Mutating a minibinder against a bacterial NlpC/P60 protein

The target was a bacterial NlpC/P60 domain-containing protein.

Target sequence: MNKKITKIISLAENLIGTPYHYGASTSDQTIFDCSSFIQYIFKTGAEIELPRSAILQAGYEQGQEIDPSQPENFQPGDLLFMRGSQGHYRDEFFNDRPIDIGHVALFIGNDEIIHSAGGEKNKVIKESAKQFYKKINFVKRFII

Starting binder: GEVSKKELFKLFVDGHSLMYEAAGKGDKESLIKAMREVMKEYRKRFGKPPSKKVRELFKDDVDYVLNQVKKHYGSLDEDTRKELEEIINQ

Predicted complex (target, then binder):
Amino acid sequence: MNKKITKIISLAENLIGTPYHYGASTSDQTIFDCSSFIQYIFKTGAEIELPRSAILQAGYEQGQEIDPSQPENFQPGDLLFMRGSQGHYRDEFFNDRPIDIGHVALFIGNDEIIHSAGGEKNKVIKESAKQFYKKINFVKRFII
Amino acid sequence: GEVSKKELFKLFVDGHSLMYEAAGKGDKESLIKAMREVMKEYRKRFGKPPSKKVRELFKDDVDYVLNQVKKHYGSLDEDTRKELEEIINQ
């Protein structure tokens, strides 16, 4: 596994339990939302600066798009995007495709994710990716 | 004036980031201040009023951020959308 991917996953695991708050920035590492969690671990683990929100991260010019319908091809370090409770639609960033994004999670291999989740979970949590595979509508790989 | 897809993405990244952080504070004044800064930065960067395409992009972003504020903090007053759109149209 790429050393940067190993470092990102290690950082993500060390952050399990960190509280969730919508709009939380990366500045103090004591609280995250879904996308600021991703910003922090990619900046710190791989020196990759990702944009602020999930839809901007998915639409970012860099990174390789991975077919979201084939979870067998996901690799550790992939970012899995989904609508969540409310999506944000910007087809001009997706080659005029109607892709609706409101949440992002880090795939860590072995059908598992780590993400900063709202709602009842309200924290950074590791859980099975399998429950999300039908909801994943976009996948990005920034580290090859 | 036509804005390329690459320029539009960069403009949207900066503007949406300001609006997203304002939405996280959950109040009308923060959103108004952020949108004024977005439009001020646009004029400074490009030296002209936003095109129809750019205005529609940020009107769609207003829809998004107001729904997020509603979800996480509750509805803002009814005039908030109108005031944000007026700033975009100036």

All structures and binding effects described here were predicted by computation, and none was measured.

The first design changed the binder's G to W at position 24, in helix 1, and came out far behind the starting binder in the prediction. The glycine had only grazed the target's H21, Y22 and G23, and with tryptophan the binder could not be placed with confidence. There was probably no room for so large a ring.

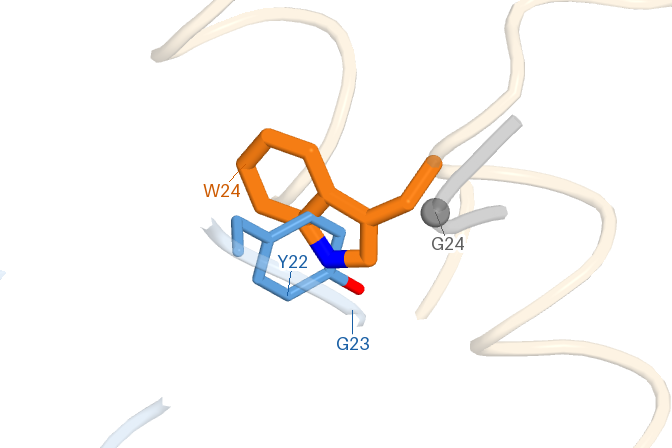
G to W at position 24, laid onto the earlier pose, with the old residue in gray, the new in orange and the target's Y22 and G23 in blue. Here and below, any dashes link polar atoms that lie close in one sampled model; some don't hold up in repeat predictions, and the text doesn't count them.

In helix 3, Y to R at position 64 was computed to be strongly unfavorable. The tyrosine had rested against the target's H88, while the arginine version had no reliable pose. A flexible, charged chain may have been a poor substitute for a flat ring there.

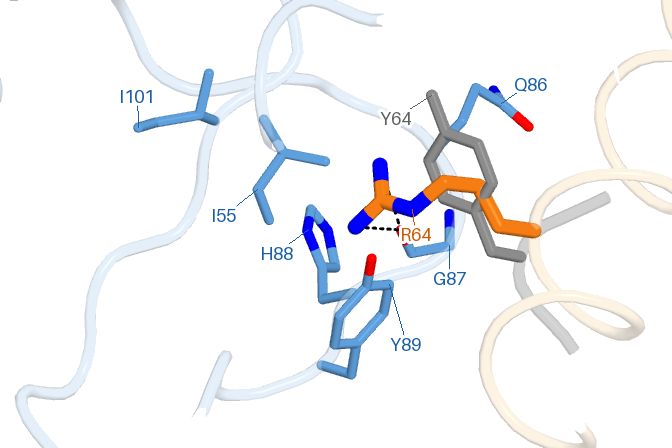
Y to R at position 64, among target residues including Q86, G87, H88 and Y89.

Further along that helix, H to D at position 72 was predicted to weaken binding greatly. Histidine had lain against the target's Y22, and aspartate left the binder's placement uncertain. A negative charge beside that aromatic ring may have been costly to remove from water.

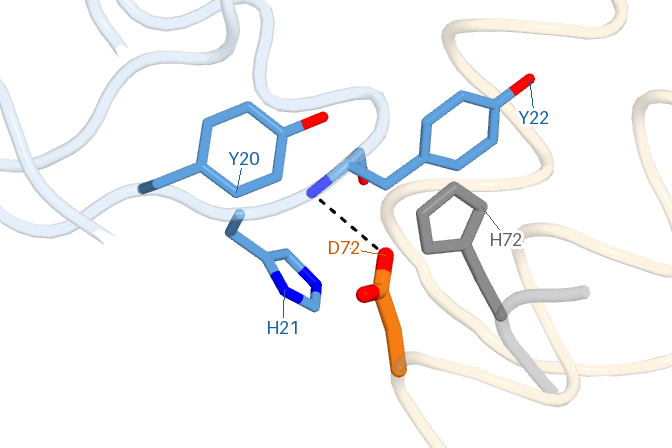
H to D at position 72, with the target's Y20, H21 and Y22.

G to Q at position 24 fell far behind in the prediction. Like tryptophan, glutamine gave no convincing complex. Since an aromatic and a polar replacement had both fared badly, the likely problem was added bulk close to the target's Y22 and G23.

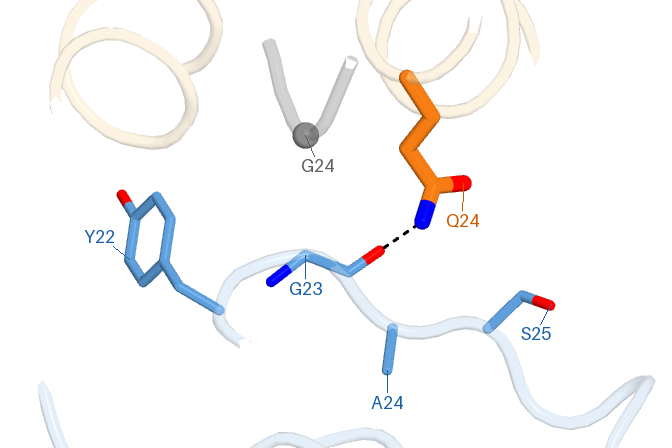
G to Q at position 24, beside the target's Y22, G23, A24 and S25.

D to N at position 60, in helix 3, was computed to be unfavorable, so the starting binder remained the incumbent. The aspartate had only brushed the target's R90, yet its neutral counterpart had no dependable pose. Opposite charges attract without close contact, which could explain the cost.

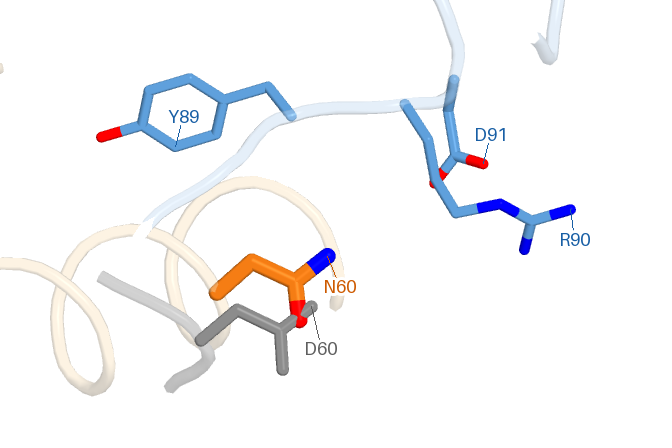
D to N at position 60, with the target's Y89, R90 and D91.

H to N at position 72 was predicted to strengthen binding greatly, and this design became the incumbent. Asparagine kept the contact with the target's Y22. Elsewhere, the binder's Y64 gained packing against the target's Y22 and Q86, while binder F12 left target L56 and binder Y20 lost its hydrogen bond to target D33. Asparagine and aspartate are almost the same size, so their opposite outcomes suggested a preference for a compact side chain without negative charge.

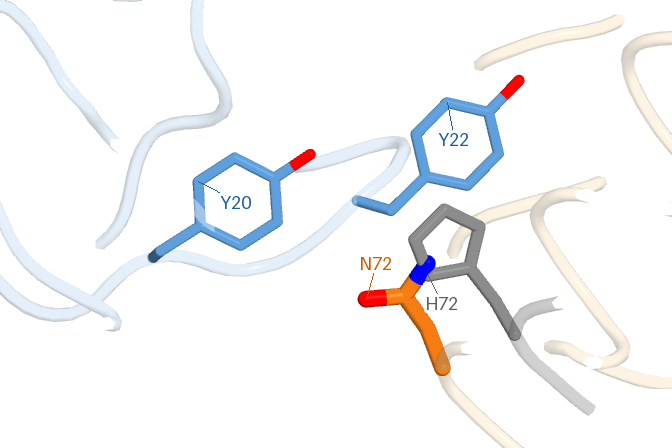
H to N at position 72, with the target's Y20 and Y22.

With N72 carried forward, G to M at position 1 came out far behind in the prediction. Neither residue, in the loop at the binder's tip, made lasting contact with the target. A hydrogen bond to the target's Q86 passed from the binder's N67 to its Q68, but the contacts did not explain so large a loss.

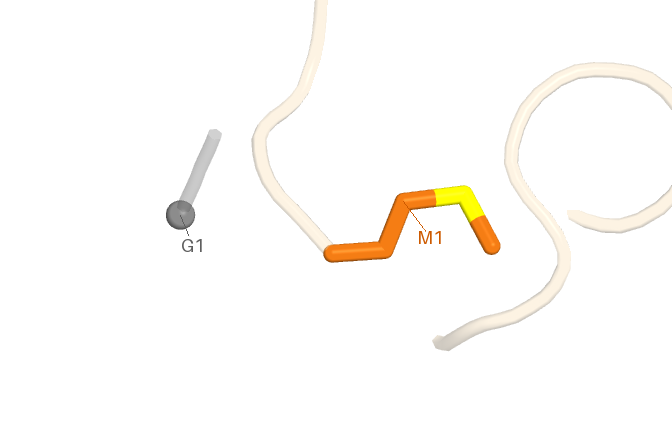
G to M at position 1, with the old binder laid onto the new pose and no target residue near enough to draw.

K to R at position 71, in helix 3, was computed to be highly unfavorable. In this incumbent the lysine only skimmed the target's S85 and Q86, and with arginine no trustworthy pose emerged. The charge was unchanged, so arginine's broader tip may have been the difficulty.

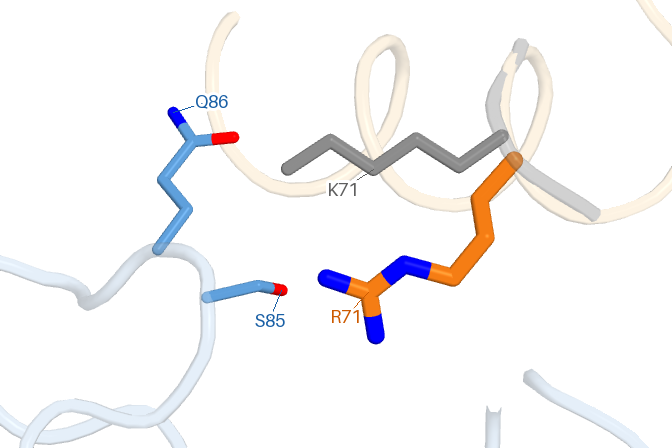
K to R at position 71, laid onto the earlier pose, with the target's S85 and Q86.

Back in helix 1, V to A at position 13 came out ahead in the prediction and joined N72 in a new incumbent. Valine had pressed on the target's P51, whereas alanine scarcely reached P51 and L56. The binder's E21 gained a hydrogen bond to target S25, and its N67 lost one to target Q86. The smaller side chain may have let the helix settle differently, trading local packing for a better overall fit.

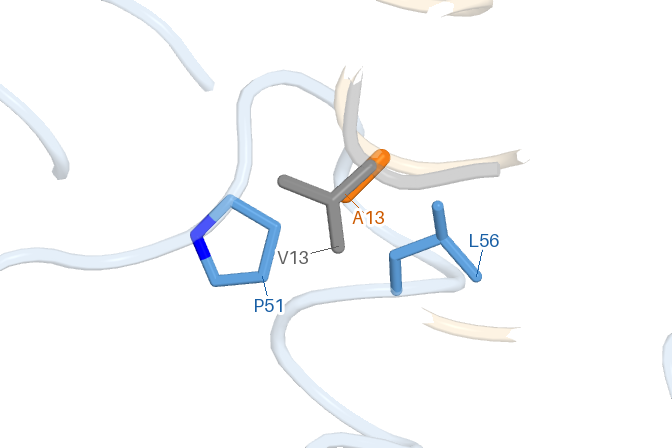
V to A at position 13, with the target's P51 and L56.

D to L at position 61, in helix 3, was predicted to weaken binding sharply. Aspartate had formed a salt bridge with the target's R90, and leucine leaned on the target's Y89 instead. Helix 1 gained some packing, but binder L57 lost its backbone hydrogen bond to R90, and binder E21 lost its hold on target S25. Extra packing apparently could not replace these polar interactions.

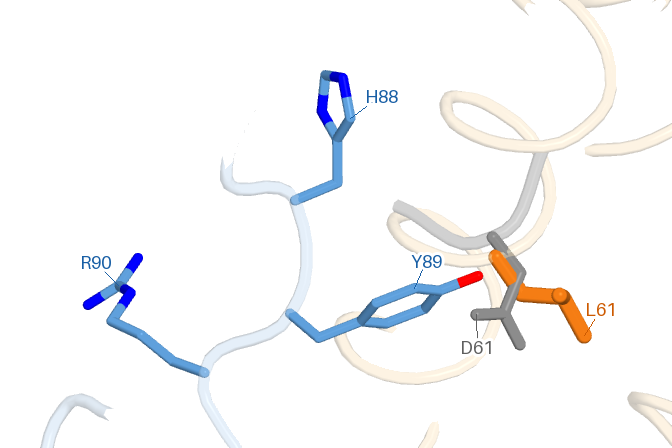
D to L at position 61, with the target's H88, Y89 and R90.

K to T at position 71 left predicted binding about the same, and the incumbent stayed. By now the lysine made a hydrogen bond to the target's S85, while threonine made no persistent contact. That bond therefore seemed dispensable, and the earlier result looked more like a cost of arginine than a need for lysine.

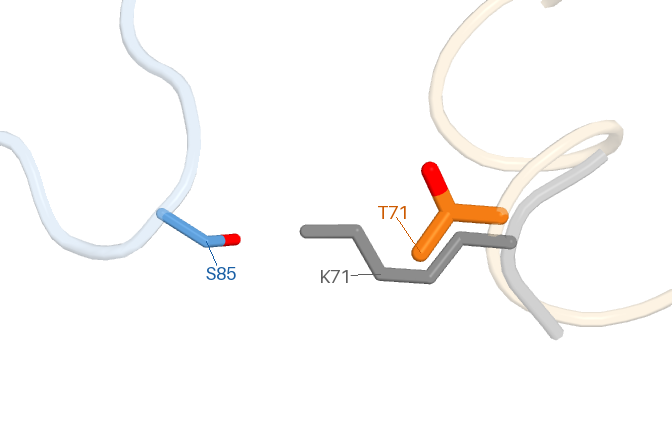
K to T at position 71, with the target's S85.

K to R at position 5, early in helix 1, was computed to be roughly neutral and was not kept. Both side chains lay against the target's F93, and arginine added a hydrogen bond to the backbone of target E92. Such a bond competes with water, which may be why it brought no clear gain.

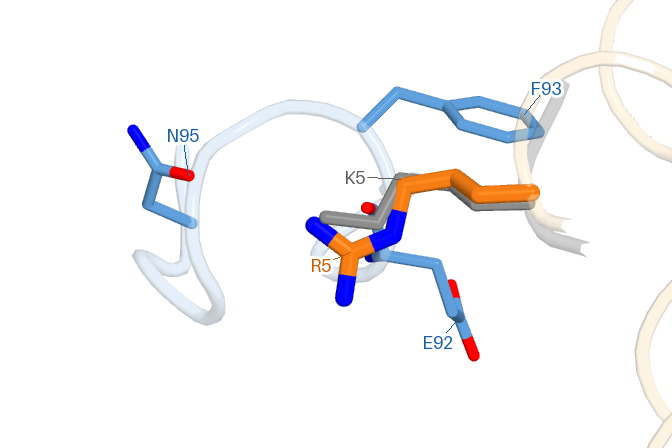
K to R at position 5, with the target's E92, F93 and N95.

In the same helix, E to D at position 21 came out about level in the prediction, so glutamate remained. It had touched and hydrogen-bonded to the target's S25, whereas the shorter aspartate merely grazed target G23. Losing the bond cost little, which argued against it being the main reason that alanine had helped at position 13.

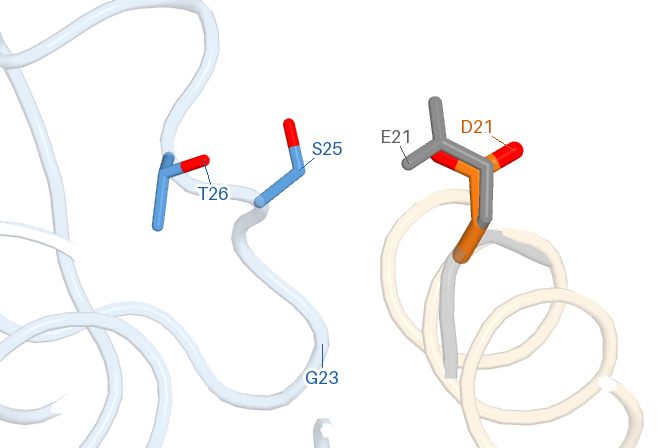
E to D at position 21, with the target's G23, S25 and T26.

Y to A at position 20, also in helix 1, was predicted to weaken binding severely. The tyrosine had fitted against the target's Y22, R52 and S53, and without it the binder had no well-defined placement. The ring probably served as an anchor spanning these two stretches of target loop, a distance that a methyl group could not cover.

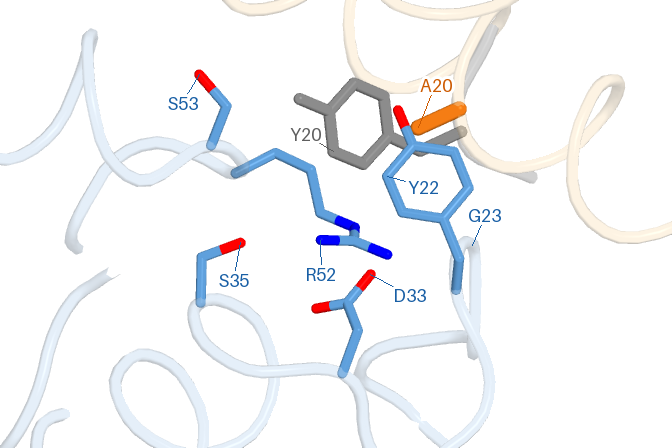
Y to A at position 20, among target residues including Y22, D33, R52 and S53.

L to R at position 57, in helix 3, came out behind in the prediction. Arginine preserved leucine's packing and backbone hydrogen bond with the target's R90 and added a salt bridge to target E92, but it also brought a positive charge close to R90. Among other shifts, the binder's N72 lost its packing on target Y22, and its Y73 lost a hydrogen bond to that residue's backbone. Repulsion and these losses plausibly outweighed the new bridge.

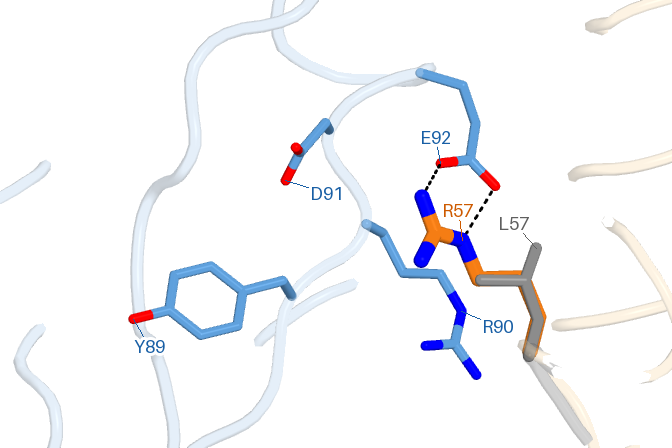
L to R at position 57, with the target's Y89, R90, D91 and E92.

F to Q at position 9, in helix 1, was computed to be very unfavorable. Phenylalanine had nestled among the target's P51, L56, G59, Y60 and F93. Of these, glutamine kept only F93, turning to touch target E92 and hydrogen-bond to its backbone. Nearby contacts rearranged too, with binder K5 leaving F93. A polar amide presumably could not cover this largely hydrophobic patch as the ring had.

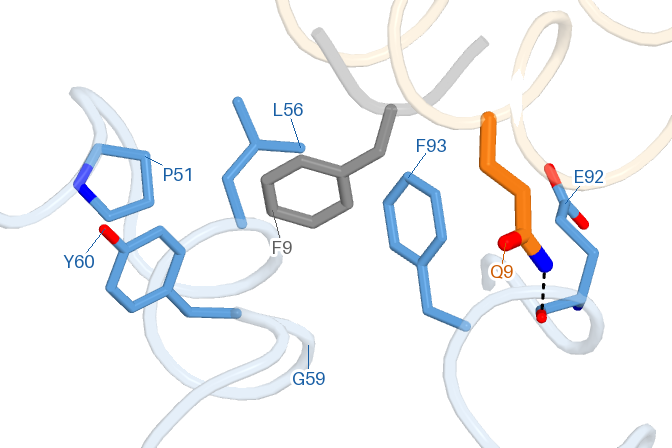
F to Q at position 9, with the target's P51, L56, G59, Y60, E92 and F93.

D to W at position 63, in helix 3, was predicted to weaken binding. Aspartate had made glancing contact with the target's Q86, and tryptophan, for all its size, found no steady partner. Binder F12 gained contact with target F93 while binder E21 lost target S25, but these shifts offered no clear explanation.

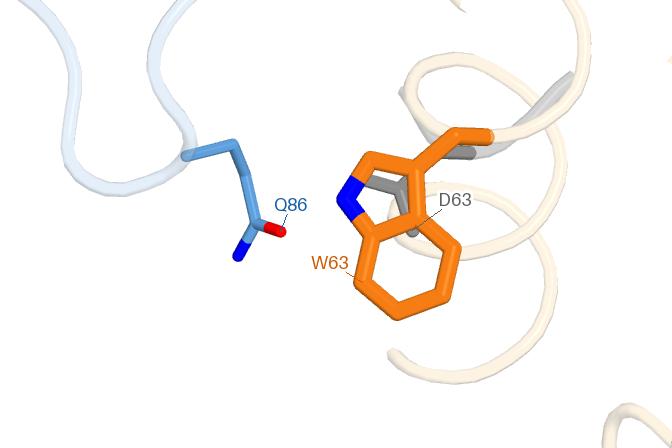
D to W at position 63, with the target's Q86.

The best design overall thus carried H to N at position 72 and V to A at position 13. It came out far ahead of the starting binder in the prediction, with a confidently modelled interface.

Final binder: GEVSKKELFKLFADGHSLMYEAAGKGDKESLIKAMREVMKEYRKRFGKPPSKKVRELFKDDVDYVLNQVKKNYGSLDEDTRKELEEIINQ

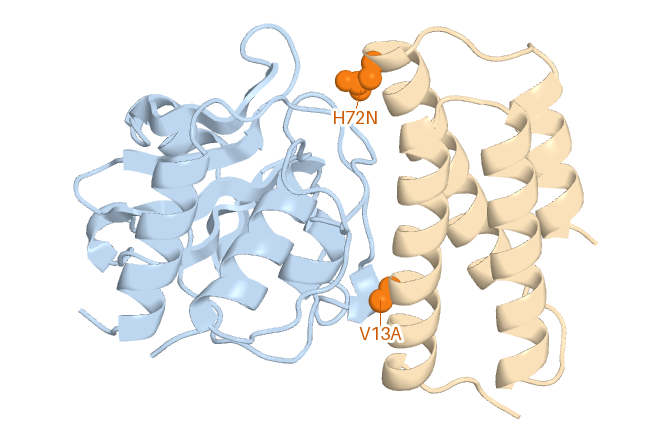
The whole final complex, with the target in pale blue, the binder in pale orange and the side chains that differ from the start as orange spheres.

So what did this target want from a binder? Along helix 1, the predictions favored aromatic anchors: F9 on the hydrophobic patch around the target's L56, Y60 and F93, and Y20 against the target's Y22, R52 and S53. They favored small residues alongside, with alanine at position 13 and glycine at position 24. The binder's H16 also hydrogen-bonded to target S53, although it was never varied.

Along helix 3, they favored acidic residues at positions 60 and 61 and an uncharged leucine at 57 around the target's R90. Near the target's Y22, they favored a compact, neutral asparagine at 72 and a tyrosine at 64, which also lay along target residues Q86 to H88. By comparison, the hydrogen bonds gained or lost at binder positions 5, 21 and 71 made little computed difference.

The things to avoid, by these predictions, were removing the aromatic anchors, adding bulk at position 24, placing negative charge at 72, and losing negative or adding positive charge beside the target's R90. Arginine at 71, tryptophan at 63 and methionine at 1 were also disfavored, for reasons the contacts left unclear.